# Fitting a minibinder to TadZ/CpaE

Our target is TadZ/CpaE from Actinomycetes, a type II/IV secretion system ATPase associated with Flp pilus assembly. The site spans several helices and nearby loops, and our binder is a helical protein of 73 residues.

Target sequence: MAGSRGKRSGTVVTVFAAKGGCGKTTFATNLAIALHANGARRTCLVDLDLNFGDLAATLTLQPHRALADSLPLSQRAVWSHTSIATYRPGLDCVLAPVRPGAAERIPATQVRALLTLLPTLYEYVVIDTPAQLSTHVLAAFDYSHHHVLLTTPERPALKNLRNTLDMLDLLAFGQTSRSIVVNRANGHAGITAEDIDGVVRNPIAAYLPSTWELSASVNRGVPLAESAPGHPFSLAVRRFADTRIRGGEVVAVNQETGREPPPG

Starting binder: MSKFREEFLKALLAVEEGRDSEVVDLLKKAKKFYIEEGLGDFKKFLEKFLRVFSPYADEEVLKRFEEALKKVK

Computed backbone of the complex, before any changes:
């Protein structure tokens, strides 16, 4: 019975933060590790920070083109402005190009083509975005099954998150799954949970601790979710992946429940 | 998928890519679909959108987008 089961499209997750320096790339990387589940789920991590992306350096990656070379010619054009590298078996990274002395701009149409192709190749696609709500980032939101919005417990960061939420609502993204993640939640005492709720006015899906081990993991090029799966940060990311992306997405994908007869 | 969102995002893309000749027509289509989809008052949407979008936008892109909006009746 070779059915549609073998053709199921992958789950696309966009990770966004309106302010730089809040740990977005670190979170996206560790989320991809958690979703990959030691090779059980083919996963792709996409670096959409076209001007300042350093995912390759963060993970000590060497780009190659083996995946692109195995595709039909028309699909190979999708890679003309990007590189791909394998971090672990079944976990690939799409990297922003780096050209000496010149900024490079990838057309939004090519970003859309990439986001159409990747879910046919991977079970999970995690997109790490820049802080600007450019048309590239809006395209990522448009193609995503999950919007993960990262912030920190600082009033300027919370206000920027509120603005992002308002924008997504105005653009009719209200039906897409949305998860708010507060990073560095063990920070200063000046911002309470009630303060966060008062500004954000949306449920918080996860609180992530701040820890020196995260900086060390970045310097070593081995994400904390991989090197120390029992660390509180790693556990929080895995719990988020399991409850909000896998469990919530499985529920969302199965909302029609077409295989089982409905009650009554 | 919202036809309003589709046309509105095309207009933003056109502004960012410097295809200003397309922007007014795209915005008129977005307005039409906004009304047809029952989403509310398009002028109020634009006021809120510009307020929220301006902290994220390149200043030149924002100015060209606002100029195109003046031509949408």

Binder helix 1 reaches target A108, T135, L138, D142 and the stretch from L171 to F173, while helix 3 lies against target M167, L170 and L171. Every replacement is in the binder, and residues numbered above 100 belong to the target. Each candidate is built from the working design, the best so far, and compared with it. All structures and binding changes here are computed predictions, not laboratory observations.

## Around target L170 and L171

Problem: Binder R5 forms a salt bridge with D142, hydrogen-bonds to the backbone of L171 and A172, and rests against L171 and F173. How does R5L change affinity?

Solution: It probably lowers it, by the prediction, so R5 stays. Leucine still meets L171 and F173 but makes none of the polar links, which likely explains the loss.

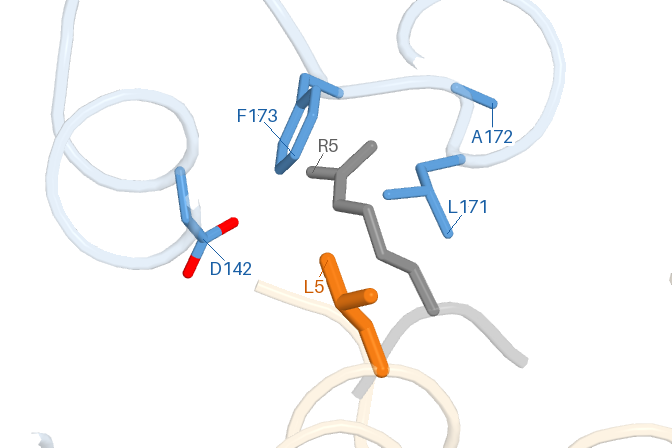
R5L, with the old side chain gray, the new one orange, and target D142, L171, A172 and F173 blue. In every panel, a dashed line is a polar contact in that particular model; the text follows the consensus of the predictions, so the two can differ.

Problem: On helix 3, K48 lies against L170. Is K48L harmful or helpful?

Solution: Neither, apparently: predicted binding is about the same, and we keep K48. Leucine also touches L170, and binder Y56 picks up Q132. Lysine's hydrocarbon stem may already supply what this contact needs.

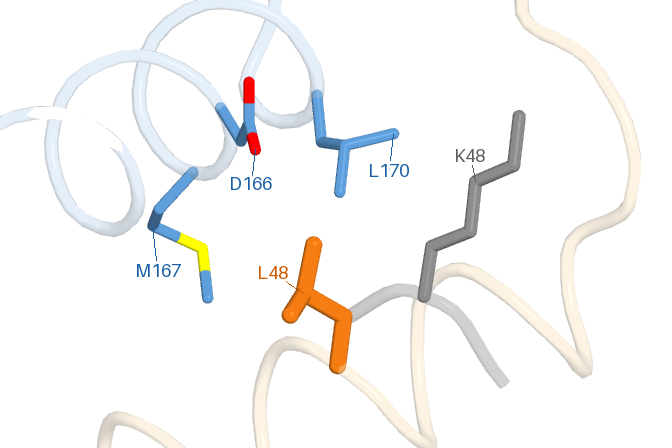
K48L beside target D166, M167 and L170.

Problem: Its neighbour F49 sits against M167 and L171. Can you tell me what F49V does to affinity?

Solution: It lowers predicted affinity, so F49 remains. Valine contacts L170 instead, and is probably too short to cover the hydrophobic surface that the ring reaches.

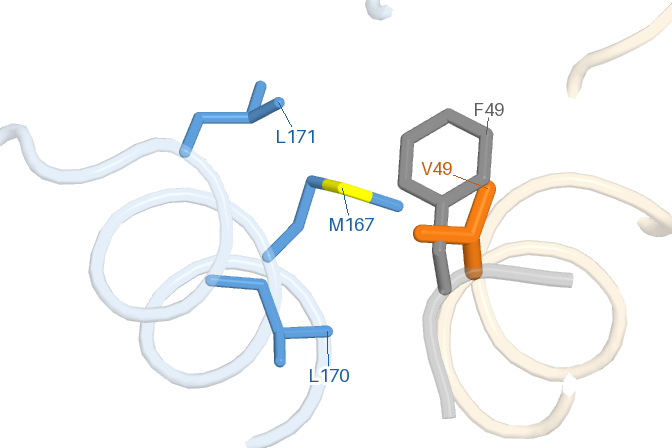
F49V with target M167, L170 and L171.

Problem: F4, early in helix 1, only grazes L170 and L171. How does F4L alter recognition of the target?

Solution: Modelled recognition worsens, and F4 stays. The leucine cannot be placed reliably, so the contacts offer no explanation.

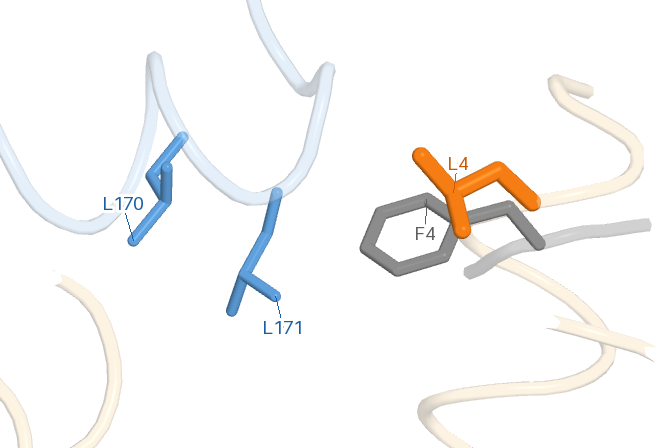
F4L near target L170 and L171.

## Midway along the helices

Problem: In helix 1, L9 rests on L138, while L12 brushes T135 and L138. Is a candidate with L9Y and L12Y a tighter or a looser binder than the working design?

Solution: Looser, as computed, and both leucines stay. Y9 meets L138 and D142, Y12 meets T135, and binder M1 reaches D142. However, L13 loses its packing against A108, as does E16 against T135. The bulky rings may displace the helix, though we cannot blame either alone.

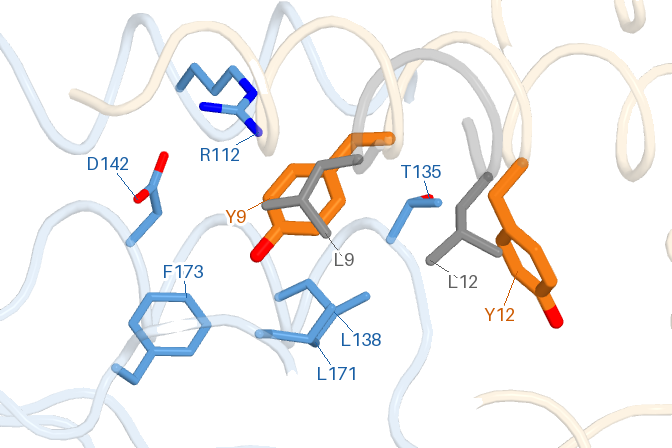
L9Y and L12Y among target R112, T135, L138 and D142.

Problem: On helix 3, V52 touches M167. Would you rate V52L as positive, negative or null for affinity?

Solution: Most likely positive, the prediction says, and V52L enters the working design. Leucine reaches D166 as well as M167, and binder Y56 gains Q132. The longer side chain plausibly fills space that valine leaves open.

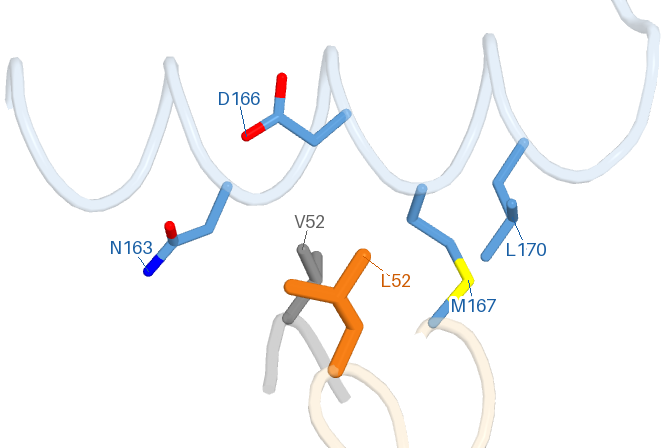
V52L facing target N163, D166, M167 and L170.

## Along the face of helix 1

Problem: E16 lies against T135 and hydrogen-bonds to it, while D58, in a binder loop, has no lasting target contact. How do E16I and D58E together change affinity?

Solution: They lower predicted affinity sharply, and neither is kept. I16 touches T135 without the hydrogen bond, E58 finds no steady partner, and R5 loses its packing against L171. The missing bond is a natural suspect, but this pair cannot establish that.

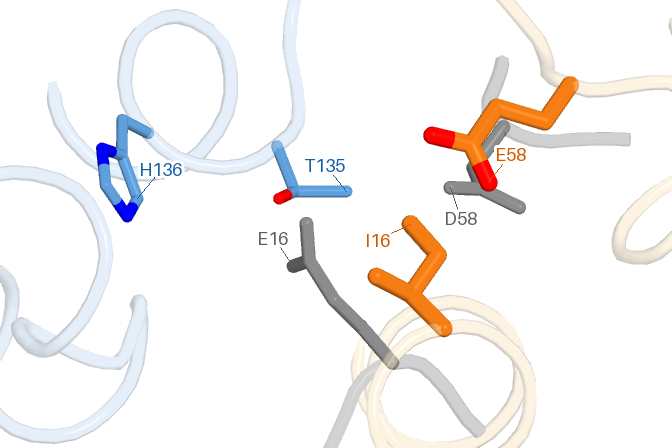
The E16I and D58E candidate, with target T135 and H136.

Problem: In the current working design, F4 leans on L171. Is F4Y harmful or helpful?

Solution: Harmful to predicted binding, so we keep F4. Tyrosine hydrogen-bonds to the L171 backbone and packs against A172, while binder M1 gains D142 and L12 gains T135. These gains do not explain the loss; perhaps the bond fails to repay the cost of stripping water from the hydroxyl.

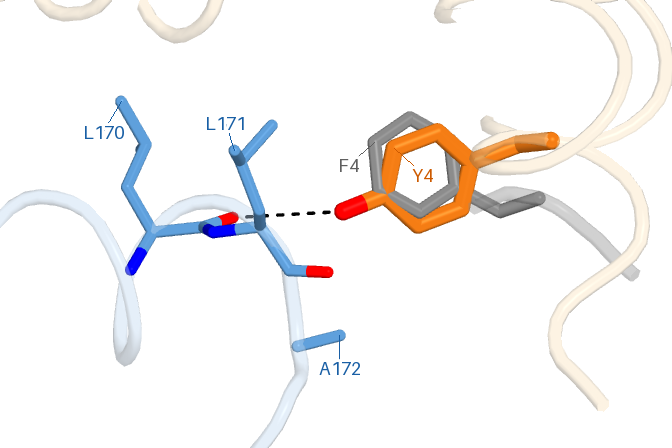
F4Y alongside target L170, L171 and A172.

Problem: Return to E16 and its hydrogen bond with T135. What does E16I alone do to affinity?

Solution: It lowers computed affinity greatly, so E16 stays and D58E is not needed to explain the earlier drop. Isoleucine still touches T135, but its side chain cannot accept a hydrogen bond. The threonine hydroxyl seems to need a polar partner.

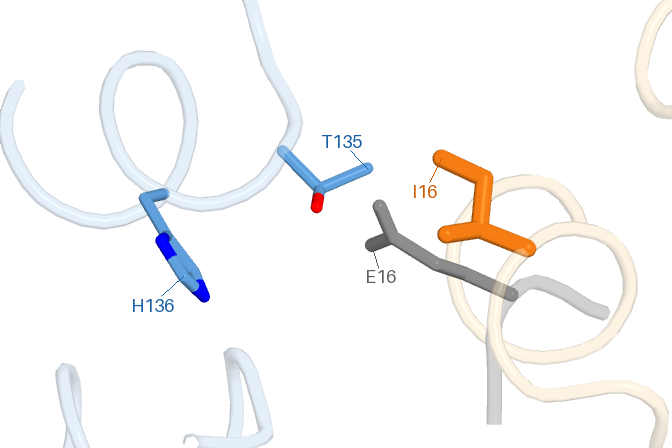
E16I next to target T135 and H136.

Problem: M1, at the binder's tip, has no steady contact, whereas R5 engages D142 and L171 through F173. How do M1I and R5N alter recognition?

Solution: Recognition is predicted to worsen, and we drop both. I1 touches Y143, and N5 hydrogen-bonds to D142 and the A172 backbone. Gone are the salt bridge, position 5's contacts with L171 and F173, and F4's packing against L171. As with R5L, arginine's charge and reach are probably missed, although M1I may contribute.

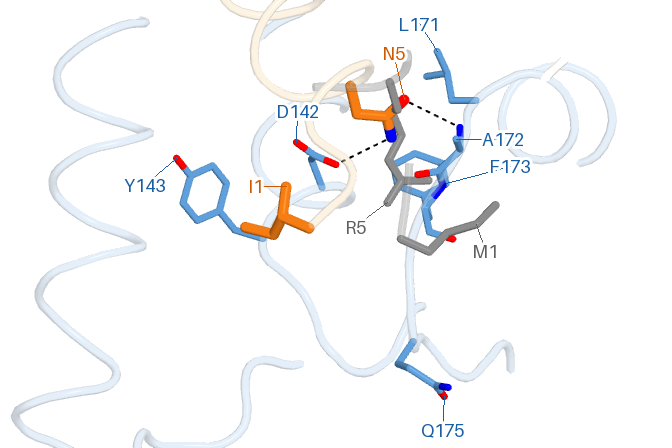
M1I and R5N with target D142, Y143, L171, A172 and F173.

Problem: L9 now contacts L138 and D142, while E17 skims A108 and T109. With L9R and E17R, is binding tighter or looser than in the working design?

Solution: Much looser, as modelled, so neither carries forward. R9 touches L138 and A139 and forms a salt bridge with D142, while R17 grazes I106. Binder M1 and L39 gain contacts, but E16 loses its packing against T135. That loss, or a charge beside hydrophobic L138, may outweigh the new bridge; we cannot separate the two replacements.

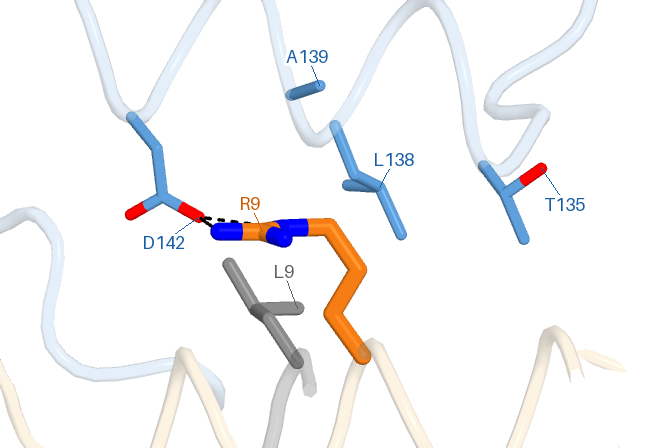
L9R amid target T135, L138, A139 and D142.

Problem: L13 lies against A108, R112 and T135. Is L13E positive, negative or null for affinity?

Solution: Positive, by the prediction, and L13E joins the working design. Glutamate keeps A108 and T135 and forms a salt bridge with R112, while L12 gains T135. Offering the target's arginine an opposite charge is the likely benefit.

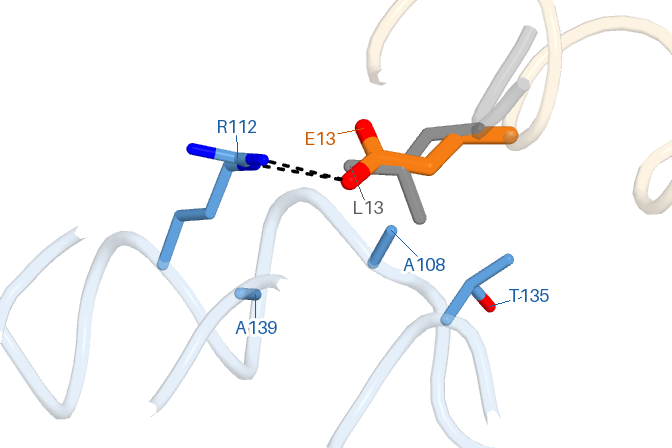
L13E with target A108, R112, T135 and A139.

## Across both contact helices

Problem: On helix 3, F53 rests against M167. How does F53E change affinity?

Solution: It probably leaves it about unchanged, as computed, and F53 stays. Glutamate hardly reaches M167, R5 loses its links to L171, and L12 loses T135, while E17 gains P107. The contacts do not explain why this costs so little.

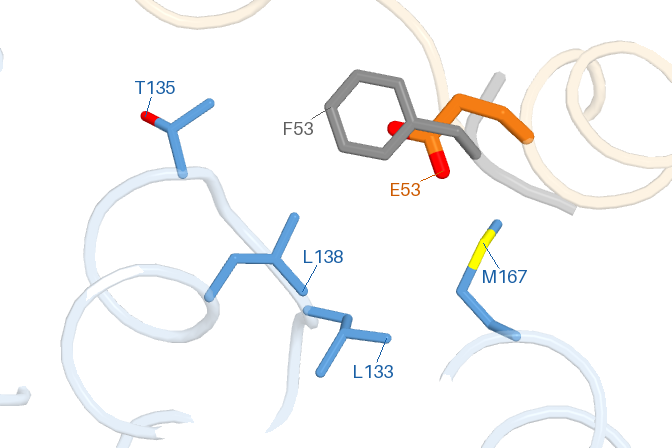
F53E near target L133, T135, L138 and M167.

Problem: F4 now only brushes L171, while E13 touches A108 and T135 and pairs with R112. Are F4Y and E13A together harmful or helpful?

Solution: Harmful to expected binding, so both are set aside. Y4 bonds to the L171 backbone, and A13 retains only T135. Elsewhere E17 meets P107 and Y56 bonds to N163, but L9 loses D142 and E16 loses a salt bridge with R105. The lost charge pairs plausibly matter, though F4Y was already unfavourable alone.

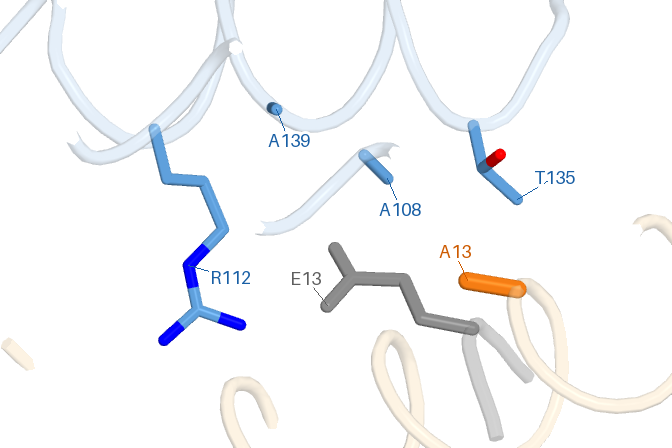
E13A beside target A108, R112, T135 and A139.

Problem: F45, in helix 3, lies on L170 and L171. Can you tell me what F45N does to affinity?

Solution: It raises predicted affinity, and we adopt F45N. Asparagine touches only L170, while F49 gains L170, Y56 gains M167 and L52 loses D166. Removing the ring may let its neighbours settle differently, though the contacts give no firm explanation.

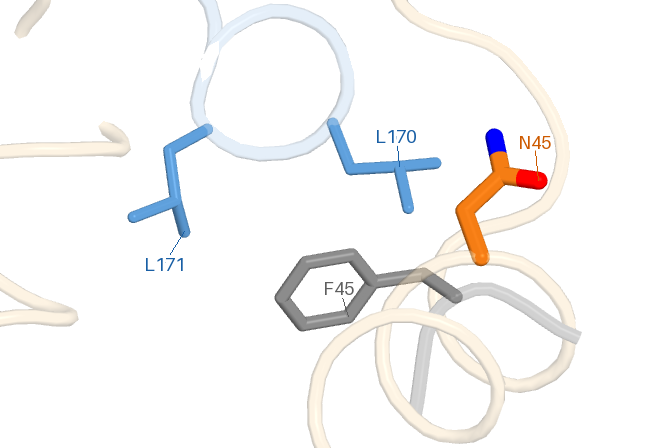
F45N against target L170 and L171.

Problem: Also in helix 3, L46 grazes L171, and Y56 contacts Q132, L133 and M167. How do L46M and Y56H alter recognition?

Solution: Modelled recognition improves, and both enter the working design. H56 keeps L133 and M167 and hydrogen-bonds to the L133 backbone. M46 only brushes L170, and L52 gains N163. The smaller polar ring may suit this target loop, but the credit belongs to the pair.

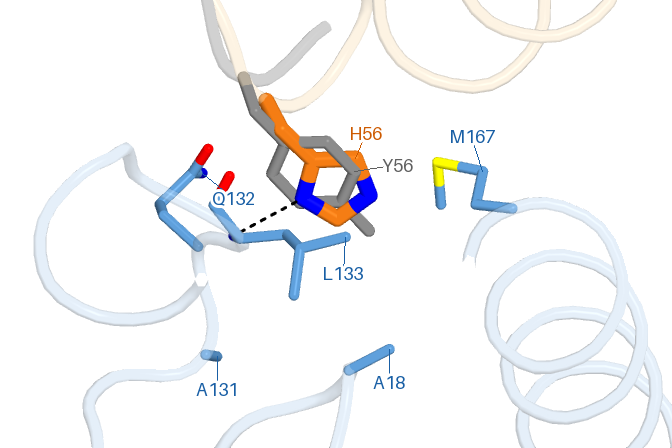
Y56H with target A131, Q132, L133 and M167.

Problem: In helix 1, L12 rests on T135, while E17 lightly touches P107 and A108. Do L12A and E17K make a tighter or a looser binder than the working design?

Solution: Looser, the prediction says, and neither is kept. A12 scarcely reaches T135, and K17 bonds to the E104 backbone. M1, R5 and E13 gain some packing, but E13 loses T135 and its R112 salt bridge, and F4 loses A172. Trimming L12 or reversing the charge near E13 could each be responsible.

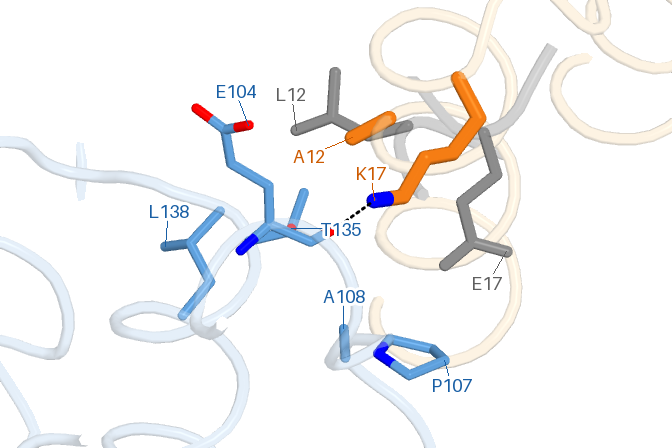
L12A and E17K with target E104, P107, A108, T135 and L138.

## The whole interface

The best design carries L13E, F45N, L46M, V52L and Y56H. It is predicted to bind far better than the starting binder, and its interface is modelled with confidence.

Final binder: MSKFREEFLKALEAVEEGRDSEVVDLLKKAKKFYIEEGLGDFKKNMEKFLRLFSPHADEEVLKRFEEALKKVK

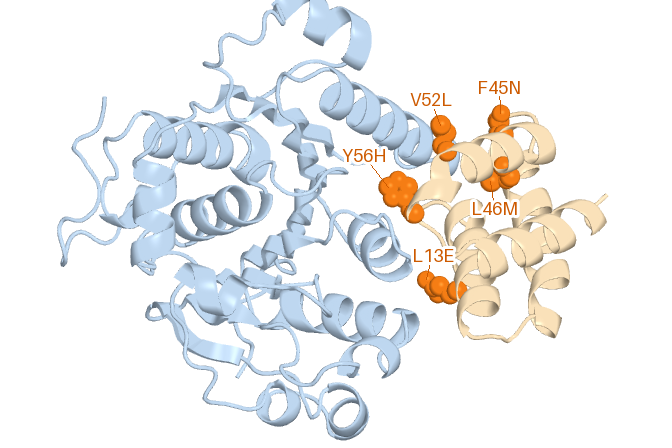
The final complex, with the target pale blue, the binder pale orange, and side chains that differ from the start as orange spheres.

So what does this target want? On binder helix 1, the predictions favour well-matched polar partners: arginine at 5 for D142 and the nearby backbone, glutamate at 13 for R112, and glutamate at 16 for T135. Around them, F4, F8, L9 and L12 supply hydrophobic contact, although F8 is never varied and the leucines change only in pairs of replacements.

On helix 3, they favour phenylalanine at 49 and leucine at 52 over the M167 patch, the smaller, polar asparagine at 45, and histidine at 56 beside the L133 backbone, together with methionine at 46. Positions 48 and 53 tolerate the replacements tried.

Above all, the predictions argue against trading the polar links of R5 or E16 for hydrophobic contact alone. They also disfavour shrinking F49, replacing F4 with leucine or tyrosine, and the combinations that put tyrosines at 9 and 12 or a positive charge at 17.